# Nanobody mutations against an archaeal Roadblock/LAMTOR2 protein

The target is an archaeal Roadblock/LAMTOR2 domain-containing protein, or possibly one domain of it: MQFGSDLGITNDDIEKISPQITFITSNADIEAIALVSQEGYQIAFSALPQYQVDGDQFCGLASALLMTGRSTIQTLFQEDLSEIIVRAQDGYIVITNAGRLVIVCAGTEIDTLMKTVKVTRIAAKNLFKIFEGR

The starting binder is a nanobody (VHH): EVQLVESGGGLVQTGGSLRLSCTASGSIFSFNSMGWYRQVPGTQYELVAGITRRGSTEYEDSVKGRFTISRDNAKNTLYLQMNSLKPEDTGMYYCAGFSLDSFQHSWGQGTQVTVSS

Predicted structure:
Amino acid sequence: MQFGSDLGITNDDIEKISPQITFITSNADIEAIALVSQEGYQIAFSALPQYQVDGDQFCGLASALLMTGRSTIQTLFQEDLSEIIVRAQDGYIVITNAGRLVIVCAGTEIDTLMKTVKVTRIAAKNLFKIFEGR
Amino acid sequence: EVQLVESGGGLVQTGGSLRLSCTASGSIFSFNSMGWYRQVPGTQYELVAGITRRGSTEYEDSVKGRFTISRDNAKNTLYLQMNSLKPEDTGMYYCAGFSLDSFQHSWGQGTQVTVSS
Repeated sequence: MQFGSDLGITNDDIEKISPQITFITSNADIEAIALVSQEGYQIAFSALPQYQVDGDQFCGLASALLMTGRSTIQTLFQEDLSEIIVRAQDGYIVITNAGRLVIVCAGTEIDTLMKTVKVTRIAAKNLFKIFEGR
Repeated sequence: EVQLVESGGGLVQTGGSLRLSCTASGSIFSFNSMGWYRQVPGTQYELVAGITRRGSTEYEDSVKGRFTISRDNAKNTLYLQMNSLKPEDTGMYYCAGFSLDSFQHSWGQGTQVTVSS
């Protein structure tokens, strides 16, 4: 996992984040994963070689969804965004709030969507605990 | 680190067949995808055939219908069956595995395929 420009992520933070990313990639059948800041800036991006989307494009699209989704939930329900699921017939993106950061997963086989959601929720919950709302 | 070793390359006549093998030193499921790459002279490596952990396959257009990627999970081995070989299939063929959590390909040393007219 490559980490982008300095967004206040320490080496100690990386050591805590990395096992959760490995948990996702080991247990979910996805084509791409990214970490973005709560402001939507790219922290990290990884994609299968066959999945031809660069990190800037992937994270930019995810950031736009995140900002709109957060605004929508705050406006309608006065709540923090938990997750966004956008699905097509043969593809999806799952954006999950993990507190310190936001996890973005994309897959091309729709029957893997719910496993990706479940695995990502577990990782997000663990990251919330690890960073204790930081 | 899982190491990959290719075998099965060689010299073959146009229209012939070869089967490439790639044996891993550990579980091939540690990779999110695996593939066969070839190096076109004077250019970069190109993906010839790929397979995801779920078994979804992808092929370069020029090899569709002629090449088949497969794996034997018990032997931790990836295969490329190459049929109806053409001179333009000549090149160095590499087995590679890719891990999403580390952004890394693990590469074999390569095996030469030469197709004579």

Residues are numbered sequentially along each chain, not by an antibody scheme. All structures and changes in binding here come from computation, not experiment.

The target's site includes a helical stretch from Ile21 to Asn27, a strand and loop from Phe45 to Gln50, and an acidic patch formed by Asp29, Glu31, Glu109 and Asp111. The binder's CDR3 places Leu100 between the helix and the strand, while its CDR2 presents Arg53 and Arg54 to the acidic patch. Each mutant is built on and compared with the running best, initially the starting design.

1. Changing leucine 100 to tryptophan and phenylalanine 103 to tyrosine, both in CDR3, is predicted to destabilize the complex greatly. Leu100 originally nestles among the target's Thr25, Ile30, Ser46, Ala47 and Leu48, while Phe103 rests on target Ser46. The mutant cannot be placed reliably, so its contacts are unknown. Tryptophan may be too bulky for the space, though the tyrosine could also contribute.

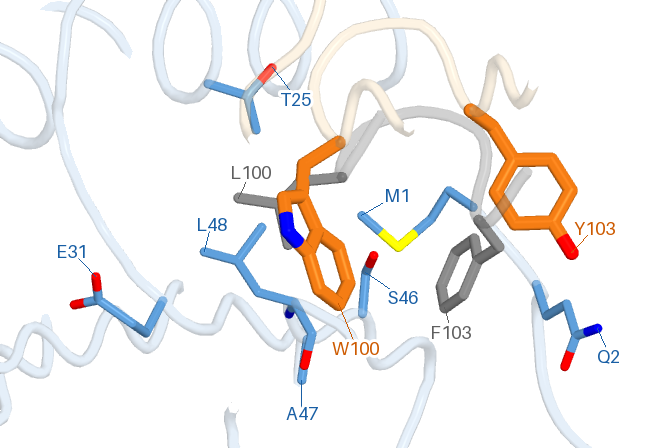
Leucine 100 to tryptophan and phenylalanine 103 to tyrosine, overlaid on the earlier pose near target Thr25, Ser46 and Leu48, with old side chains gray, new ones orange and target residues blue. Here and below, any dashes link polar atoms that lie close in one sampled model; a bond that most other predictions lack is treated as absent in the text.

2. Arginine 53 to tyrosine in CDR2, with phenylalanine 103 to leucine, is predicted to destabilize the complex severely. Arg53 forms a salt bridge with target Asp29 and hydrogen bonds to the target backbone at Thr25, Ser26 and Ala28. Uncharged tyrosine probably cannot reproduce this network, but no trustworthy pose emerges, and neither mutation is tested alone.

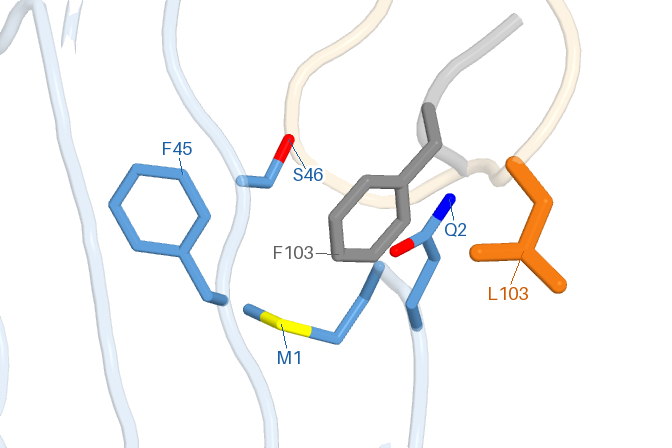
Phenylalanine 103 to leucine, near target Met1, Phe45 and Ser46.

3. The mutant combining arginine 54 to leucine in CDR2 with serine 102 to tyrosine in CDR3 is predicted to destabilize the complex. Leucine lies against the target's Asp29 and Glu109 but lacks the arginine's salt bridges to Glu109 and Asp111. Position 102 only grazes target Met1 before and after, so the lost charge is the likelier cause.

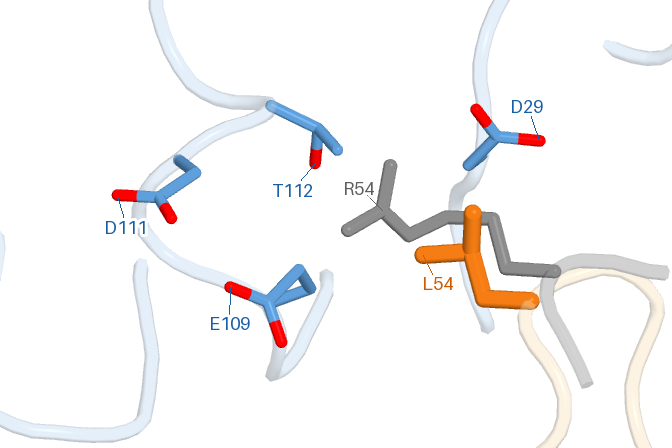
Arginine 54 to leucine, with target Asp29, Glu109, Asp111 and Thr112.

4. Phenylalanine 29 to leucine in CDR1 and serine 56 to arginine in CDR2 are together predicted to stabilize the complex. Where serine scarcely reaches target Glu109, the longer, positive arginine forms salt bridges with both Glu31 and Glu109. Binder position 29 has no lasting target contact in either form, which points to the arginine without isolating it. Both mutations enter the running best.

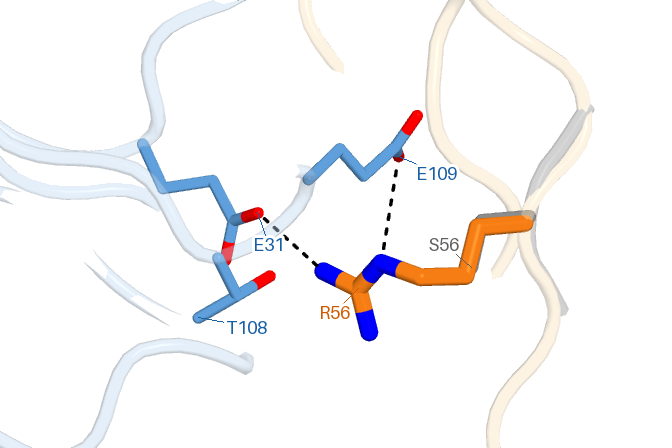
Serine 56 to arginine, beside target Glu31, Thr108 and Glu109.

5. On its own, glutamate 58 to serine in CDR2 is predicted to stabilize the complex. The contacts do not explain why: packing against target Gln50 dwindles, and binder Leu100 loses a contact with target Glu31. One possibility is that removing a negative charge suits a loop facing an acidic surface. Ser58 is carried forward.

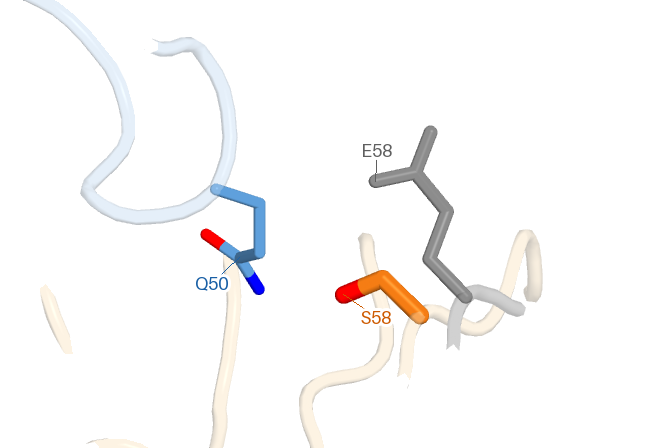
Glutamate 58 to serine, next to target Gln50.

6. Mutating arginine 54 to tyrosine and arginine 56 to tyrosine is predicted to destabilize the complex sharply. In the running best, Arg54 pairs with target Glu109 and Asp111, and Arg56 with target Glu31. The mutant's placement is too uncertain to interpret, but neutral aromatic rings are presumably poor partners for these carboxylates.

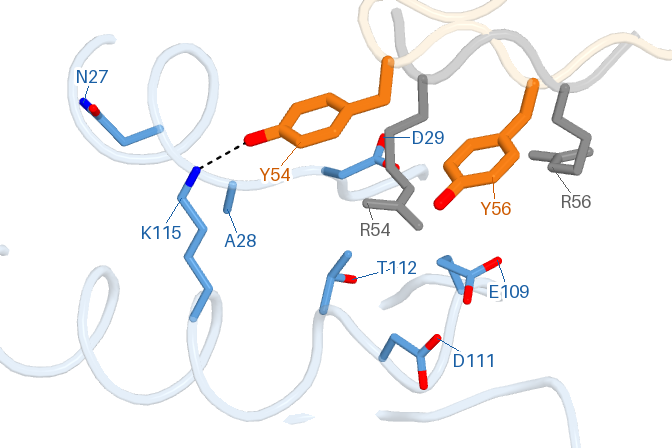
Arginine 54 to tyrosine and arginine 56 to tyrosine, with target Asp29, Glu109 and Asp111.

7. A large destabilization is predicted for arginine 56 to histidine combined with phenylalanine 98 to methionine in CDR3. Histidine touches target Glu109 but gives up the salt bridge to Glu31. The phenylalanine ring covers the target's Ala47, Leu48 and Pro49, whereas methionine meets only Pro49. Either loss could matter, and an added contact between binder Leu100 and target Glu31 apparently does not compensate.

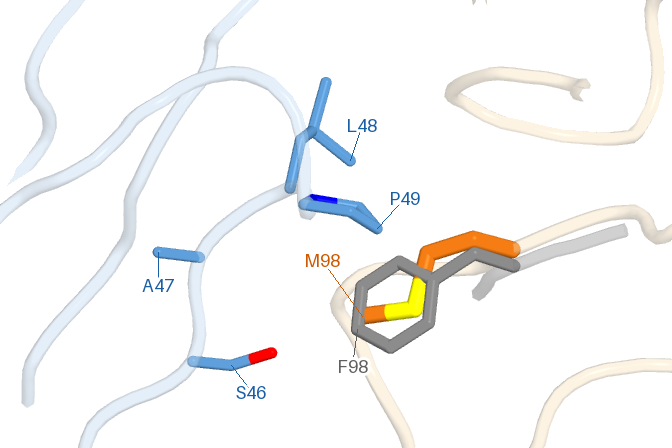
Phenylalanine 98 to methionine, alongside target Ala47, Leu48 and Pro49.

8. Arginine 53 to valine, paired with aspartate 101 to tyrosine in CDR3, is predicted to destabilize the complex greatly. The short valine makes no sustained contact, so the hydrogen bonds to the target backbone at Thr25 and Ser26 disappear. Tyrosine trades the aspartate's hydrogen bond to target Thr22 for bonds to Ser18 and the Met1 backbone. Both mutations alter the grip on the helix, and both may share the cost.

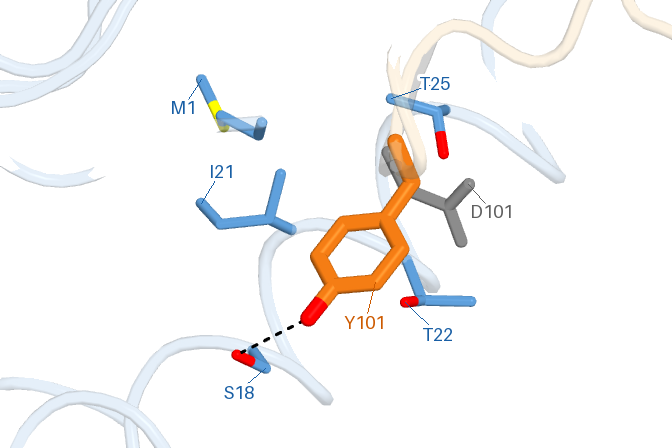
Aspartate 101 to tyrosine, with target Met1, Ser18, Ile21 and Thr22.

9. The single mutation arginine 54 to glycine is predicted to destabilize the complex. Without a side chain, this position loses its salt bridges to target Glu109 and Asp111 and its packing on Thr112. Binder Thr52 gains a hydrogen bond to target Glu109, while binder Ser33 loses its bond to target Gln50. The result supports a role for the positive charge, although glycine may also loosen the loop.

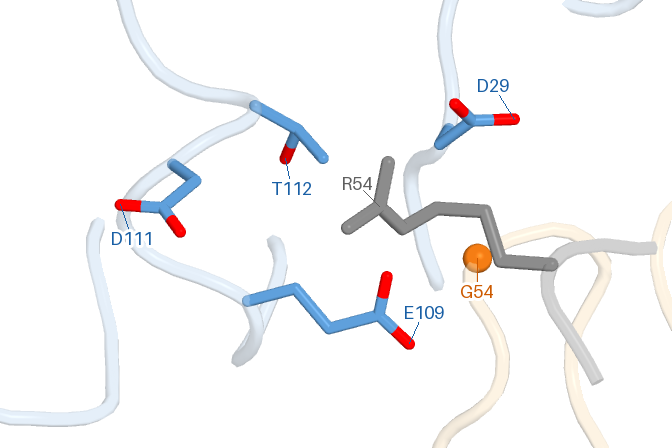
Arginine 54 to glycine, near target Asp29, Glu109, Asp111 and Thr112.

10. Changing the binder's glycine 50 to glutamine, in CDR2, is predicted to destabilize the complex. Glycine hardly meets the target's Gln50, whereas the new side chain lies against it and forms a hydrogen bond. Meanwhile, binder Ser33 loses its own bond to that residue. The added bulk may cost more than the new contact returns.

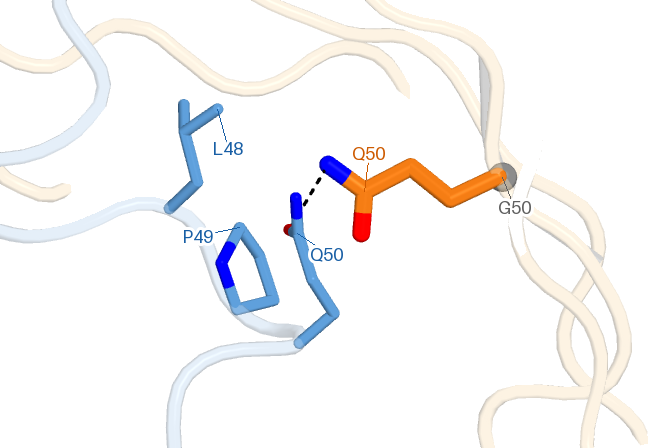
The binder's glycine 50 to glutamine, with the target's Leu48, Pro49 and Gln50.

11. Asparagine 32 to glycine in CDR1, with phenylalanine 103 to threonine, is predicted to destabilize the complex strongly. The asparagine's hydrogen bond to the backbone of target Thr25 vanishes, and position 103 shifts from target Ser46 to Met1. Binder Arg54 also loses its salt bridge to target Glu109, and binder Phe98 leaves target Ala47 and Leu48. This suggests a broad disturbance that cannot be assigned to either mutation alone.

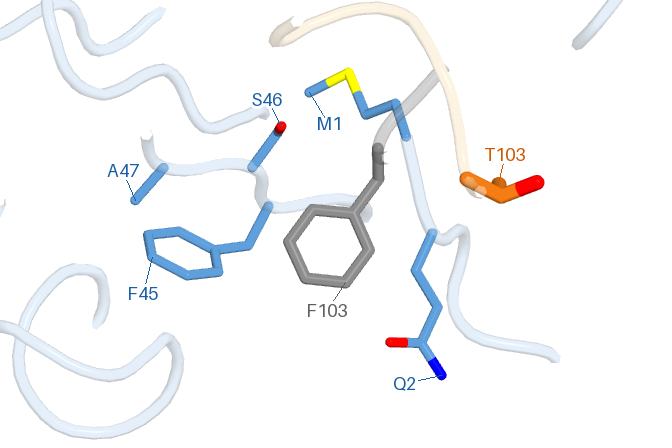
Phenylalanine 103 to threonine, beside target Met1, Phe45 and Ser46.

12. For the binder's glycine 50 to arginine, the prediction is a large destabilization. The new arginine forms a salt bridge with target Glu31, but binder Arg56 loses that same partner, and the bond from binder Ser33 to target Gln50 breaks. A long side chain here seems to compete with its neighbours, even when its charge complements the target.

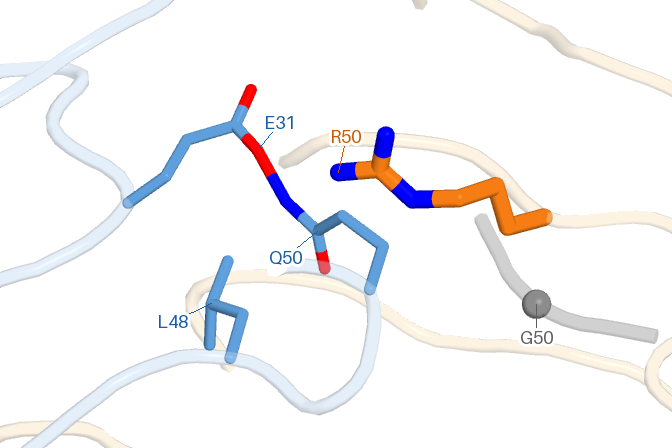
The binder's glycine 50 to arginine, with target Glu31, Leu48 and Gln50.

13. Arginine 53 to aspartate is predicted to destabilize the complex severely. Aspartate keeps no steady contact, abandoning the target backbone at Thr25 and Ser26. Neighbouring Arg54 loses its salt bridges to target Glu109 and Asp111, although binder Arg56 picks up target Asp29. This mutant isolates the importance of position 53, where a short, negative side chain probably both falls short of the helix and repels the acidic patch.

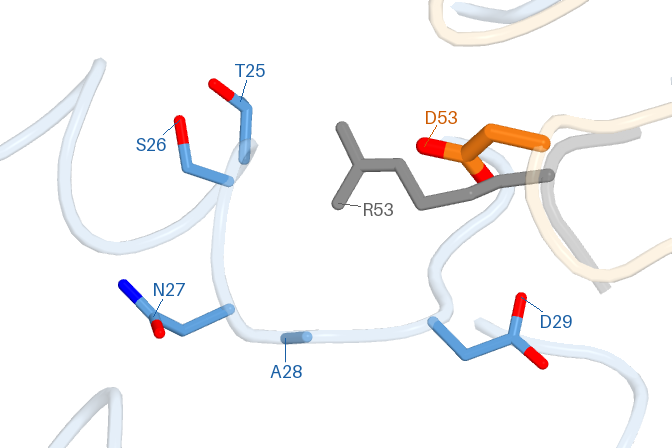
Arginine 53 to aspartate, near target Thr25, Ser26 and Asp29.

14. Together, serine 102 to leucine and phenylalanine 103 to asparagine are predicted to stabilize the complex. Position 102 goes from a glancing contact with target Met1 to a backbone-to-backbone hydrogen bond. Asparagine keeps the packing on target Ser46 and adds a hydrogen bond, which a phenyl ring cannot offer in the same way. Binder His105 also settles against target Pro49. Either mutation may drive the gain, and both join the running best.

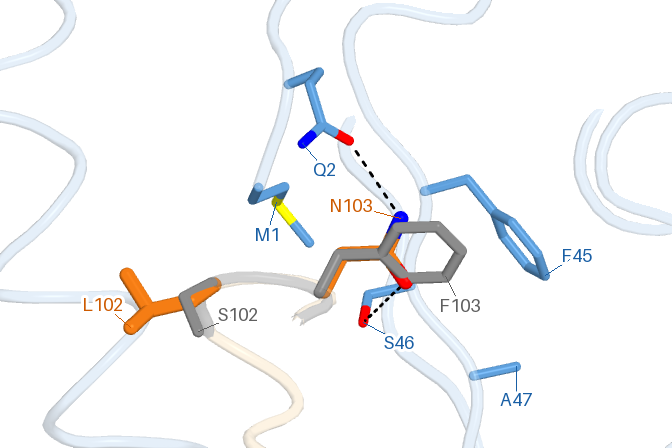
Serine 102 to leucine and phenylalanine 103 to asparagine, with target Met1, Phe45 and Ser46.

15. Arginine 56 to glutamine plus leucine 102 to arginine is predicted to leave stability about the same. Glutamine loses the salt bridge to target Glu31 but retains a hydrogen bond to Thr108 and leans on Glu109. Position 102 loses its backbone bond to target Met1, while binder Met34 gains one to target Gln50. A long, neutral polar residue may suffice at 56, unless the mutations offset each other. Neither is kept.

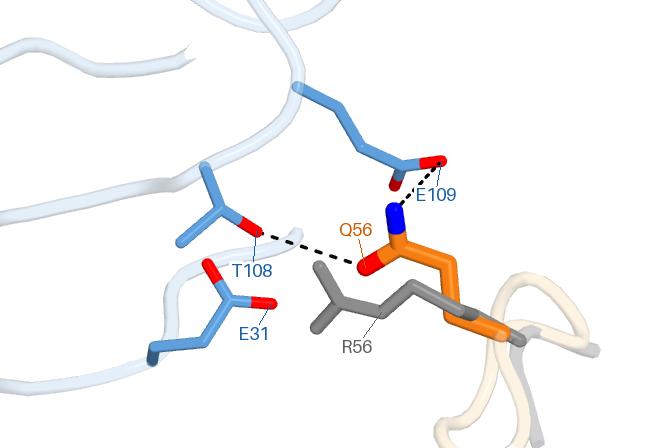
Arginine 56 to glutamine, beside target Glu31, Thr108 and Glu109.

16. In CDR1, serine 33 to lysine is predicted to destabilize the complex greatly. Lysine still touches target Leu48 but lacks the serine's hydrogen bond to Gln50. The binder's framework Leu47 comes away from target Pro49 and Gln50, and CDR2 contacts rearrange around target Thr25, Ser26 and Asp29. The position appears to have too little room for a long, charged side chain.

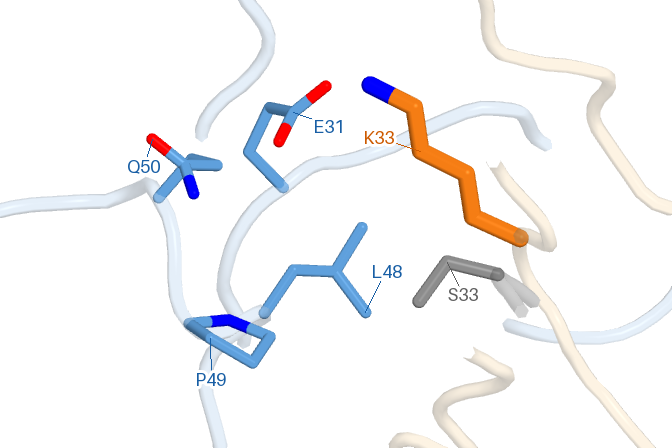
Serine 33 to lysine, with target Glu31, Leu48, Pro49 and Gln50.

17. The mutant carrying leucine 100 to asparagine and aspartate 101 to alanine is predicted to destabilize the complex sharply. Asparagine adds hydrogen bonds along target Ser46, Ala47 and Leu48 but no longer reaches Ile30. Alanine keeps its packing on the helix while losing the bonds to target Thr22 and Met1. New polar contacts may not repay lost hydrophobic burial, although the alanine could also be responsible.

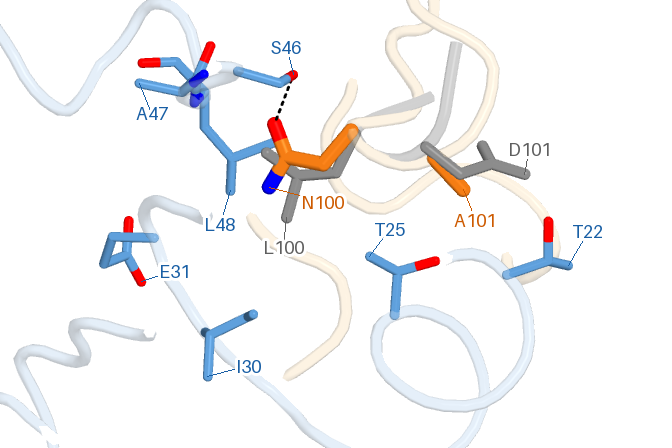
Leucine 100 to asparagine and aspartate 101 to alanine, near target Thr22, Thr25, Ile30 and Ser46.

18. Changing the binder's glycine 50 to serine has essentially no predicted effect on stability, and glycine stays. Serine rests against target Gln50, while binder Arg53 exchanges its bonds to target Ala28 and Asp29 for one to the Ser26 backbone. Binder Ser33 loses its bond to target Gln50, as it does with glutamine or arginine here. Size therefore seems a better explanation for their penalties than that lost bond.

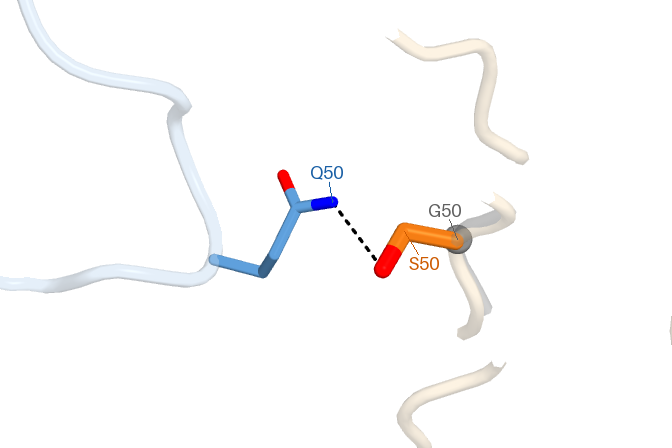
The binder's glycine 50 to serine, next to the target's Gln50.

The best design overall is mutant 14, which carries phenylalanine 29 to leucine, serine 56 to arginine, glutamate 58 to serine, serine 102 to leucine and phenylalanine 103 to asparagine. Its complex is predicted to be far more stable than the starting one, and its interface is modelled with confidence.

Its sequence is: EVQLVESGGGLVQTGGSLRLSCTASGSILSFNSMGWYRQVPGTQYELVAGITRRGRTSYEDSVKGRFTISRDNAKNTLYLQMNSLKPEDTGMYYCAGFSLDLNQHSWGQGTQVTVSS

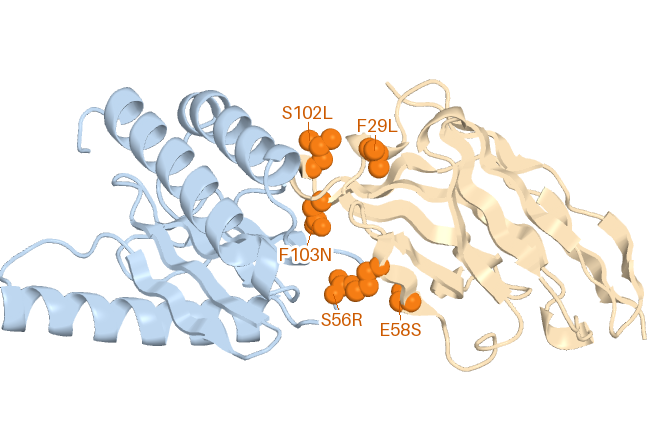
The whole final complex, with the target pale blue, the binder pale orange and side chains that differ from the start as orange spheres.

Against the target's acidic patch, the predictions favor a positive CDR2. Arg53 ties the backbone at the end of the target helix to the binder and pairs with target Asp29, while Arg54 engages target Glu109 and Asp111. Arginine at binder position 56 reaches target Glu31 and Thr108, though glutamine may serve there. At 58, serine is preferred to glutamate.

Along the target's helix, strand and adjoining loop, the favored design has hydrophobic Phe98 and Leu100 bordered by hydrogen-bonding Asn32, Ser33, Asp101 and Asn103, with Leu102 bonding through its backbone. Apart from Ser33, the evidence for these binder residues comes from paired mutations and is less certain individually.

The predictions argue against removing the arginines at binder positions 53 and 54, placing long side chains at 33 or 50 and, more tentatively, making 100 much larger or polar. They favor adding a hydrogen bond or salt bridge only where the surrounding interface can accommodate it.